Interviewer: Which surface does this nanobody cover on its target, a carrier domain-containing protein from Intrasporangiaceae?

Designer: A patch of short helical stretches and loops, with acidic, small and aromatic side chains. The structures and binding effects are all model predictions, so experiments might show something different.

Interviewer: The target sequence is MTPDKARTIYLKAVRKVAPDADLEAVRAGADVRYVCHLDPPRFCSFVGRLSELAGFEVHLDDADADSLRTIDDAVRFLVNESSRLTLLGLHTAG

The starting nanobody, numbered sequentially rather than by an antibody scheme, is QVQLVETGGGLVQPGGSLRLSCTASGFTGIIDYMTWYRQAPGKQRELVAVIITVNGDANYTDSVRGRFTISRDNTKNMVYLQMNSLKPEDTAVYYCNVNGDSSWGQGTQVTVSS

Predicted starting complex, target first:
Amino acid sequence: MTPDKARTIYLKAVRKVAPDADLEAVRAGADVRYVCHLDPPRFCSFVGRLSELAGFEVHLDDADADSLRTIDDAVRFLVNESSRLTLLGLHTAG
Amino acid sequence: QVQLVETGGGLVQPGGSLRLSCTASGFTGIIDYMTWYRQAPGKQRELVAVIITVNGDANYTDSVRGRFTISRDNTKNMVYLQMNSLKPEDTAVYYCNVNGDSSWGQGTQVTVSS
Repeated sequence: MTPDKARTIYLKAVRKVAPDADLEAVRAGADVRYVCHLDPPRFCSFVGRLSELAGFEVHLDDADADSLRTIDDAVRFLVNESSRLTLLGLHTAG
Repeated sequence: QVQLVETGGGLVQPGGSLRLSCTASGFTGIIDYMTWYRQAPGKQRELVAVIITVNGDANYTDSVRGRFTISRDNTKNMVYLQMNSLKPEDTAVYYCNVNGDSSWGQGTQVTVSS
């Protein structure tokens, strides 16, 4: 997965759970919990949408959740996780 | 409803500095984040900076990163924008906003010209 695709997937996931989201603030790197008003249940829904769009399961433990709060951290996570799964033969690039 | 008052704009030479201030009043509820936007003539309003109120984390559009600093007064609903190394492309009306609310102030004009 390329960084540009990871950005697109992240922003699509934000729009699916917060249709009125301030996407310019998200693109600037702001924490989606605050600028999209994602309480814990809505953040879980957001991670679910992100997993669907990424084509692999994104696990919601404390360390992974911290990596998904901002677009730049999430892009880094998605690119690295996609590459790791491809090397292990566990995920075909979508 | 929410009232937003921006001040501190003016005419400045390239390389100069300005400090903008914004007061938000009439807001009910929790302010989660505050923003500065700008709008040049004939263009759409664009984000400049955002600050998260609970922890003070700040983020910027690429064109101002390293030159502008957003900050807030933690005892009042006030947000500031320190603008350094100003360029002619920074010429715009600057607006503050809270929580992405649909209410807007009149803005404050910043003109960077030699």

In the binder's CDR1, Asp32 hydrogen-bonds to and rests against the target's His37. Would ordering D32Q give me a better binder?

Designer: No, a far worse one is predicted, with no reliable binding pose. Glutamine is longer and uncharged, and these surroundings may not accommodate that change.

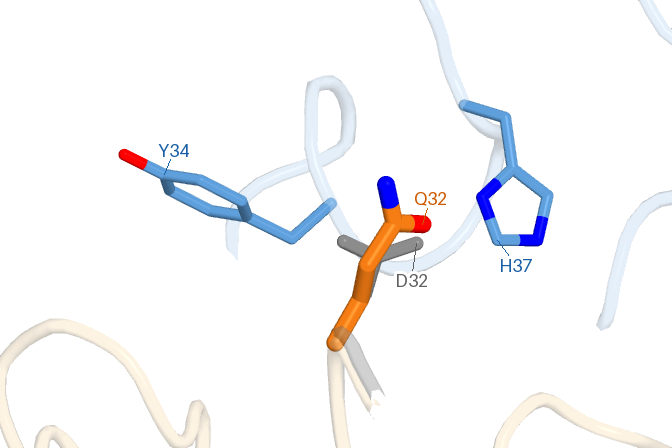
D32Q overlaid on the earlier pose near Tyr34 and His37, with the old side chain gray, the new one orange and target residues blue. In every panel, a dashed line is a polar contact in that particular model; the text counts only contacts that most of the models share.

Interviewer: Its neighbour Tyr33 hydrogen-bonds to the target's Asp22 and lies against Val35. Is complex formation favoured or disfavoured by Y33L?

Designer: Strongly disfavoured in the prediction, which finds no dependable arrangement. Leucine lacks both the ring and the hydroxyl, so it probably cannot serve a greasy and an acidic partner at once.

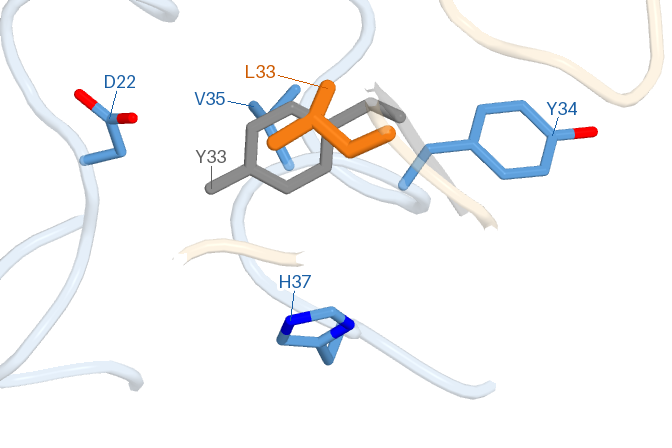
Y33L overlaid on the earlier pose near the target's Asp22, Tyr34, Val35 and His37.

Interviewer: Gly100 in CDR3 has no steady target contact. Does G100K weaken or strengthen binding?

Designer: It is predicted to strengthen it. Lys100 reaches the target's Asp22, and the binder's Tyr33 now packs against that residue too. A positive charge beside the carboxylate likely helps. This becomes the best design so far.

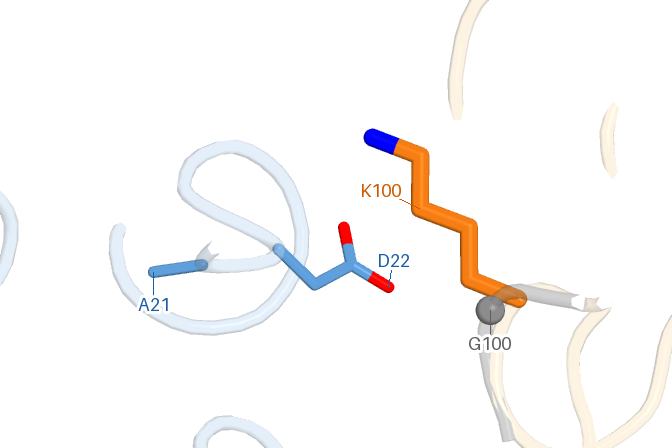
G100K beside the target's Ala21 and Asp22.

Interviewer: Ile52 in CDR2 leans on the target's Tyr34, while Lys100 meets Asp22. How does I52L with K100F affect binding?

Designer: It heavily disfavours modelled binding, leaving no trustworthy pose. Phenylalanine removes the charge beside Asp22 and leucine reshapes the contact with Tyr34, so either could be responsible.

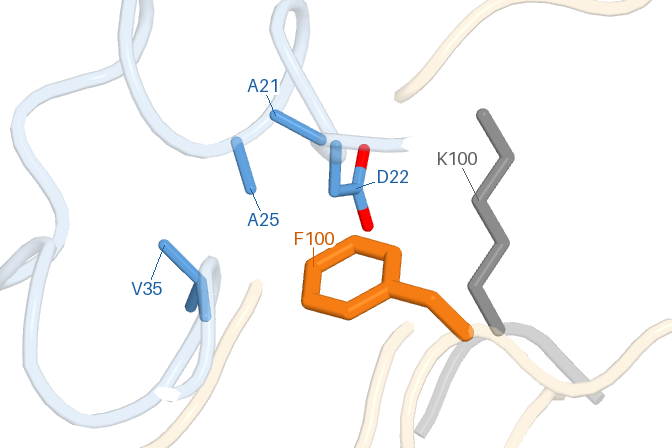
K100F overlaid on the earlier pose near the target's Ala21, Asp22, Ala25 and Val35.

Interviewer: Tyr33 and Lys100 both touch Asp22, and the tyrosine also covers Val35. Would Y33R with K100R make a better binder?

Designer: No, the prediction is much worse, without a credible complex. Arginine generally pairs well with aspartate, but two may crowd and repel each other, and the aromatic ring is gone.

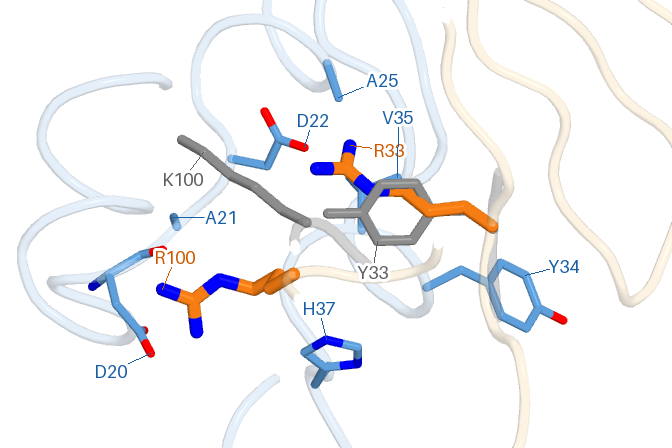
Y33R and K100R overlaid on the earlier pose around the target's Asp22, Tyr34 and Val35.

Interviewer: Asp32 still hydrogen-bonds to His37. With Lys100 present, is complex formation favoured by D32Q?

Designer: It is expected to be strongly disfavoured, again with no settled pose. The lysine apparently does not compensate.

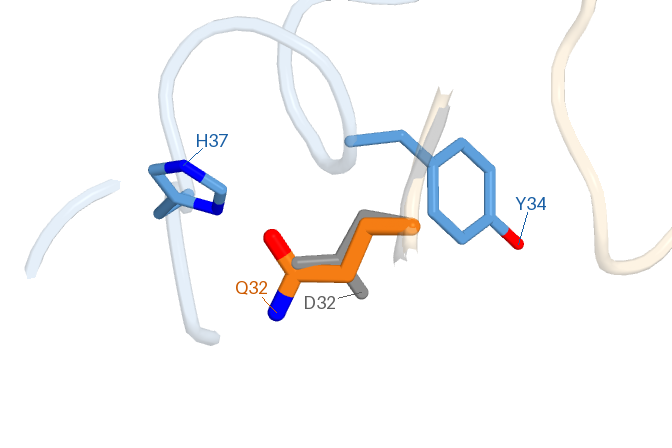
D32Q overlaid on the earlier pose beside the target's Tyr34 and His37.

Interviewer: Asn59 in CDR2 sits against the target's Ala28 and Gly29. Does N59Q weaken or strengthen binding?

Designer: It weakens predicted binding. Glutamine keeps both contacts, but the framework's Leu47 loses its packing against the target's Ala25. The extra length may nudge the binder away from this shallow surface.

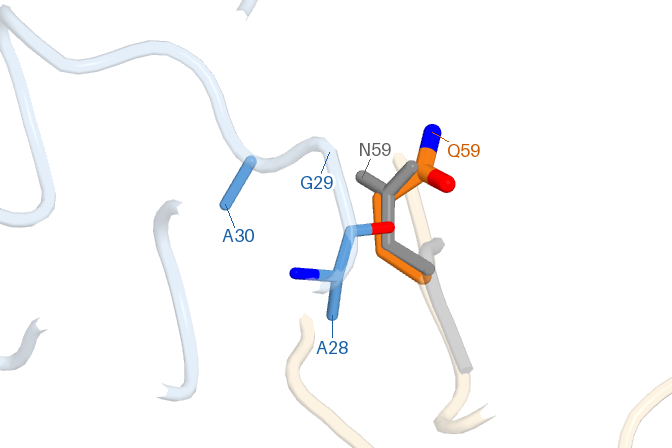
N59Q beside the target's Ala28, Gly29 and Ala30.

Interviewer: Return to Ile52, against Tyr34, and comment on I52L alone.

Designer: It greatly disfavours computed binding, and no convincing pose emerges. The two side chains are equally large and similarly greasy, so the position of the branch probably matters.

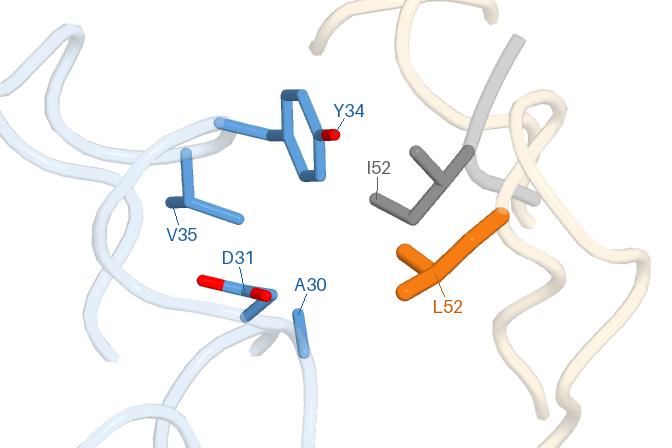
I52L near the target's Ala30, Asp31, Tyr34 and Val35.

Interviewer: Asp32 contacts His37, and Val50 in CDR2 touches the target's Ala30. Would ordering D32Q with V50L give me a better binder?

Designer: Yes, a better one is predicted, and it becomes the best design so far. Gln32 keeps the His37 hydrogen bond and adds packing against Tyr34, while Leu50 spans Ala25, Ala30 and Val35. The binder's Asn99 gains contact with His37, and Asn59 shifts its packing from Ala28 and Gly29 to Ala30. Since D32Q alone fares badly, leucine may fill a hydrophobic gap and seat the binder in a way that suits glutamine. No variant isolates V50L, though, so the gain belongs to the pair.

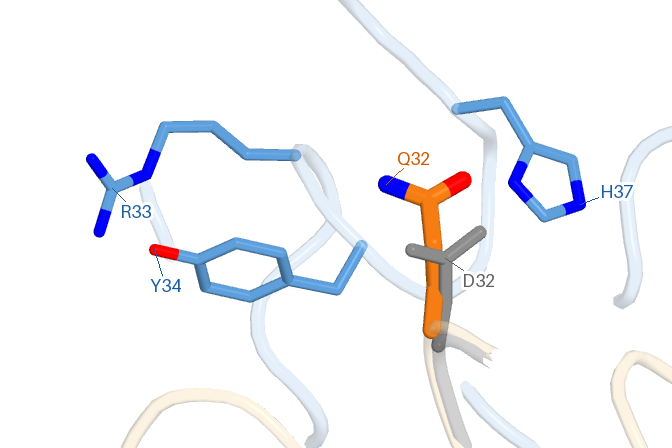
D32Q beside the target's Arg33, Tyr34 and His37.

Interviewer: Leu50 now lies on that hydrophobic patch, and Lys100 forms a salt bridge with Asp22. Is complex formation favoured or disfavoured by L50F with K100H?

Designer: Sharply disfavoured in the model, with no reliable placement. Phenylalanine may overfill the patch, and histidine is shorter than lysine and mostly neutral. Their effects cannot be separated here.

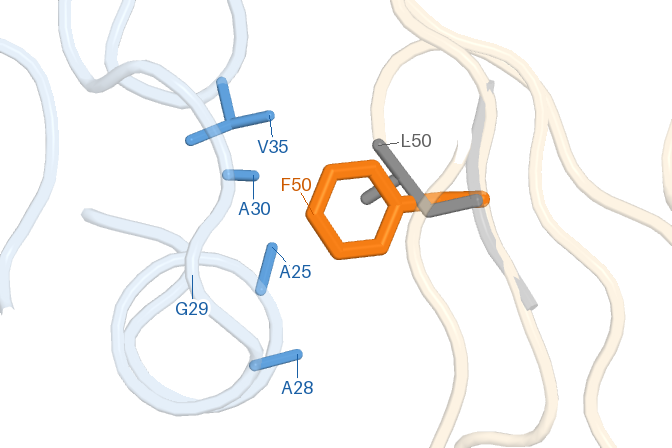
L50F overlaid on the earlier pose near the target's Ala25, Ala30 and Val35.

Interviewer: Does Y33R with K100V weaken or strengthen binding? It replaces the tyrosine on Asp22 and Val35, and the salt-bridging lysine.

Designer: Predicted binding weakens greatly, and the pose is uncertain. Moving the positive charge to position 33 apparently cannot replace what the ring and the lysine provide together.

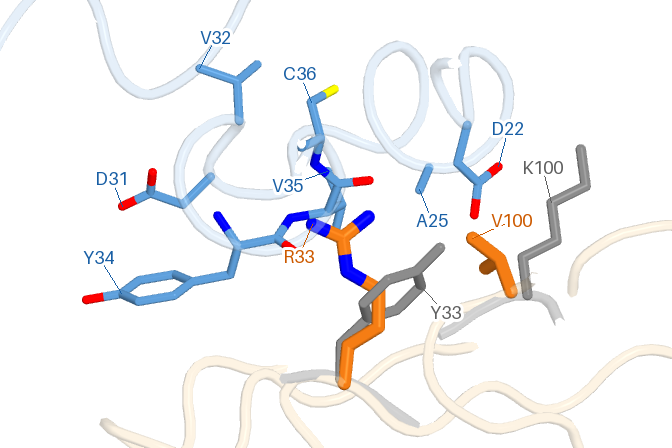
Y33R and K100V overlaid on the earlier pose around the target's Asp22, Tyr34 and Val35.

Interviewer: Thr53 in CDR2 has no lasting contact with the target. Does T53V favour or disfavour binding?

Designer: Neither; the prediction is about the same. Valine is similar in shape and also stays clear of the target, which probably explains the tolerance, although Gln32 loses its packing against Tyr34. Threonine stays.

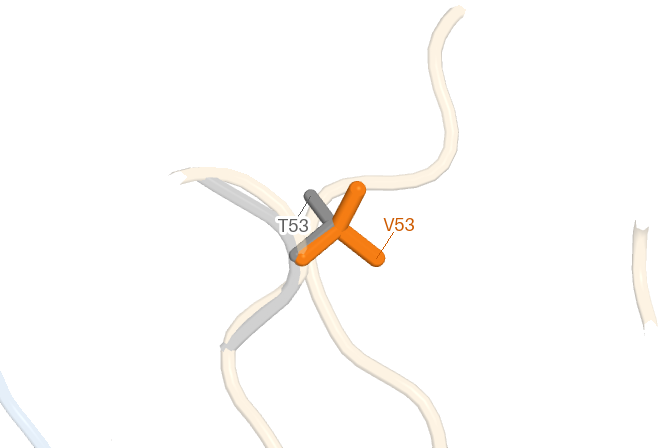
T53V, with no target residue close enough to be drawn.

Interviewer: Tyr33 holds Asp22 and Val35, and Ile52 meets Tyr34. Would Y33R with I52L improve on what I have?

Designer: No, a much poorer binder is expected, with no dependable pose. I52L is already costly alone in an earlier design, so this says little about the arginine itself.

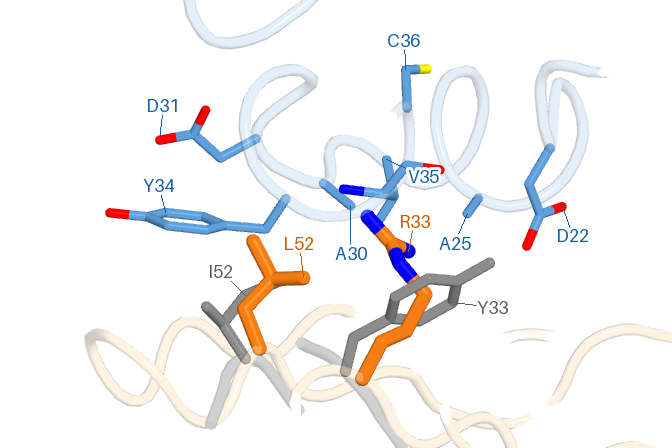
Y33R and I52L overlaid on the earlier pose around the target's Asp22, Tyr34 and Val35.

Interviewer: Is complex formation favoured or disfavoured by K100G, which returns the lysine paired with Asp22 to glycine?

Designer: Strongly disfavoured, by prediction. Glycine only grazes Asp22, and Leu47 loses its contact with Ala25. This single substitution supports the idea that the salt bridge anchors the interface.

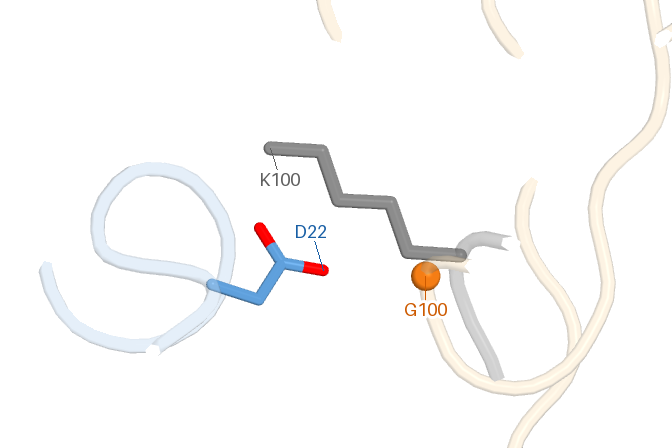
K100G beside the target's Asp22.

Interviewer: With Gln32 and Leu50 in place, Ile52 still rests on Tyr34. Does I52L weaken or strengthen binding here?

Designer: It weakens modelled binding considerably. This time there is a pose, in which leucine touches Tyr34 and Leu47 gains the target's Ala28. But Gln32 loses Tyr34 and Asn99 loses His37, suggesting that the altered branching disturbs the surrounding fit.

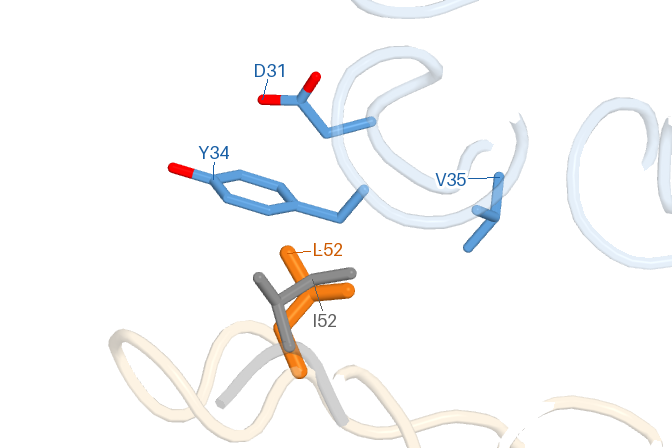
I52L beside the target's Asp31, Tyr34 and Val35.

Interviewer: Gln32 touches Tyr34 and hydrogen-bonds to His37, while Lys100 pairs with Asp22. Comment on Q32N with K100G.

Designer: It strongly disfavours predicted binding. The shorter asparagine keeps the His37 hydrogen bond but misses Tyr34, glycine makes no steady contact, and Asn99 leaves His37. The binder's framework Tyr37 gains a hydrogen bond to Asp22, evidently too little to compensate. Losing the lysine could explain the drop by itself, so asparagine's share is unclear.

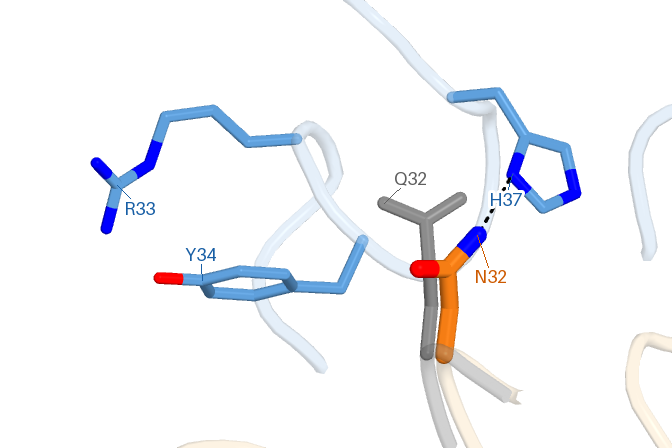
Q32N beside the target's Arg33, Tyr34 and His37.

Interviewer: Which design comes out best overall?

Designer: The one carrying D32Q, V50L and G100K. It is predicted to bind far better than the start, with moderate confidence in its interface.

Its sequence is QVQLVETGGGLVQPGGSLRLSCTASGFTGIIQYMTWYRQAPGKQRELVALIITVNGDANYTDSVRGRFTISRDNTKNMVYLQMNSLKPEDTAVYYCNVNKDSSWGQGTQVTVSS

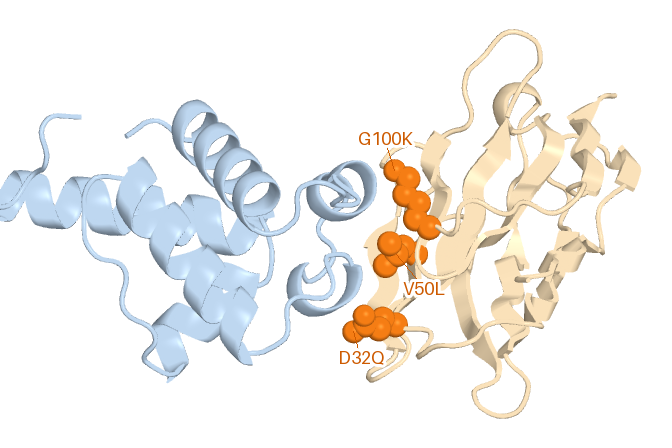
The final complex, with the target pale blue, the binder pale orange and the side chains that differ from the start as orange spheres.

Interviewer: So what does this target want from a binder?

Designer: The predictions favour two partners for its Asp22: Lys100 for a salt bridge, and Tyr33 for a hydrogen bond, with its ring also covering Val35. They favour a medium-sized aliphatic side chain, Leu50, over the target's Ala25, Ala30 and Val35. Paired with that leucine, Gln32 offers an amide long enough to engage both His37 and Tyr34.

The target's Tyr34 appears to prefer beta-branched isoleucine at binder position 52, with Val54 alongside. The short Asn59 suits the target's backbone at Ala28 and Gly29, where it forms hydrogen bonds. Leu47 adds a backbone hydrogen bond to the target's Glu24 and packing against Ala25, while Asn99 supports the contact with His37.

The predictions argue against replacing Tyr33 or Lys100, putting leucine at 52, lengthening Asn59, or introducing Gln32 without Leu50. Phenylalanine at 50 is also suspect, though it appears only alongside the loss of the lysine.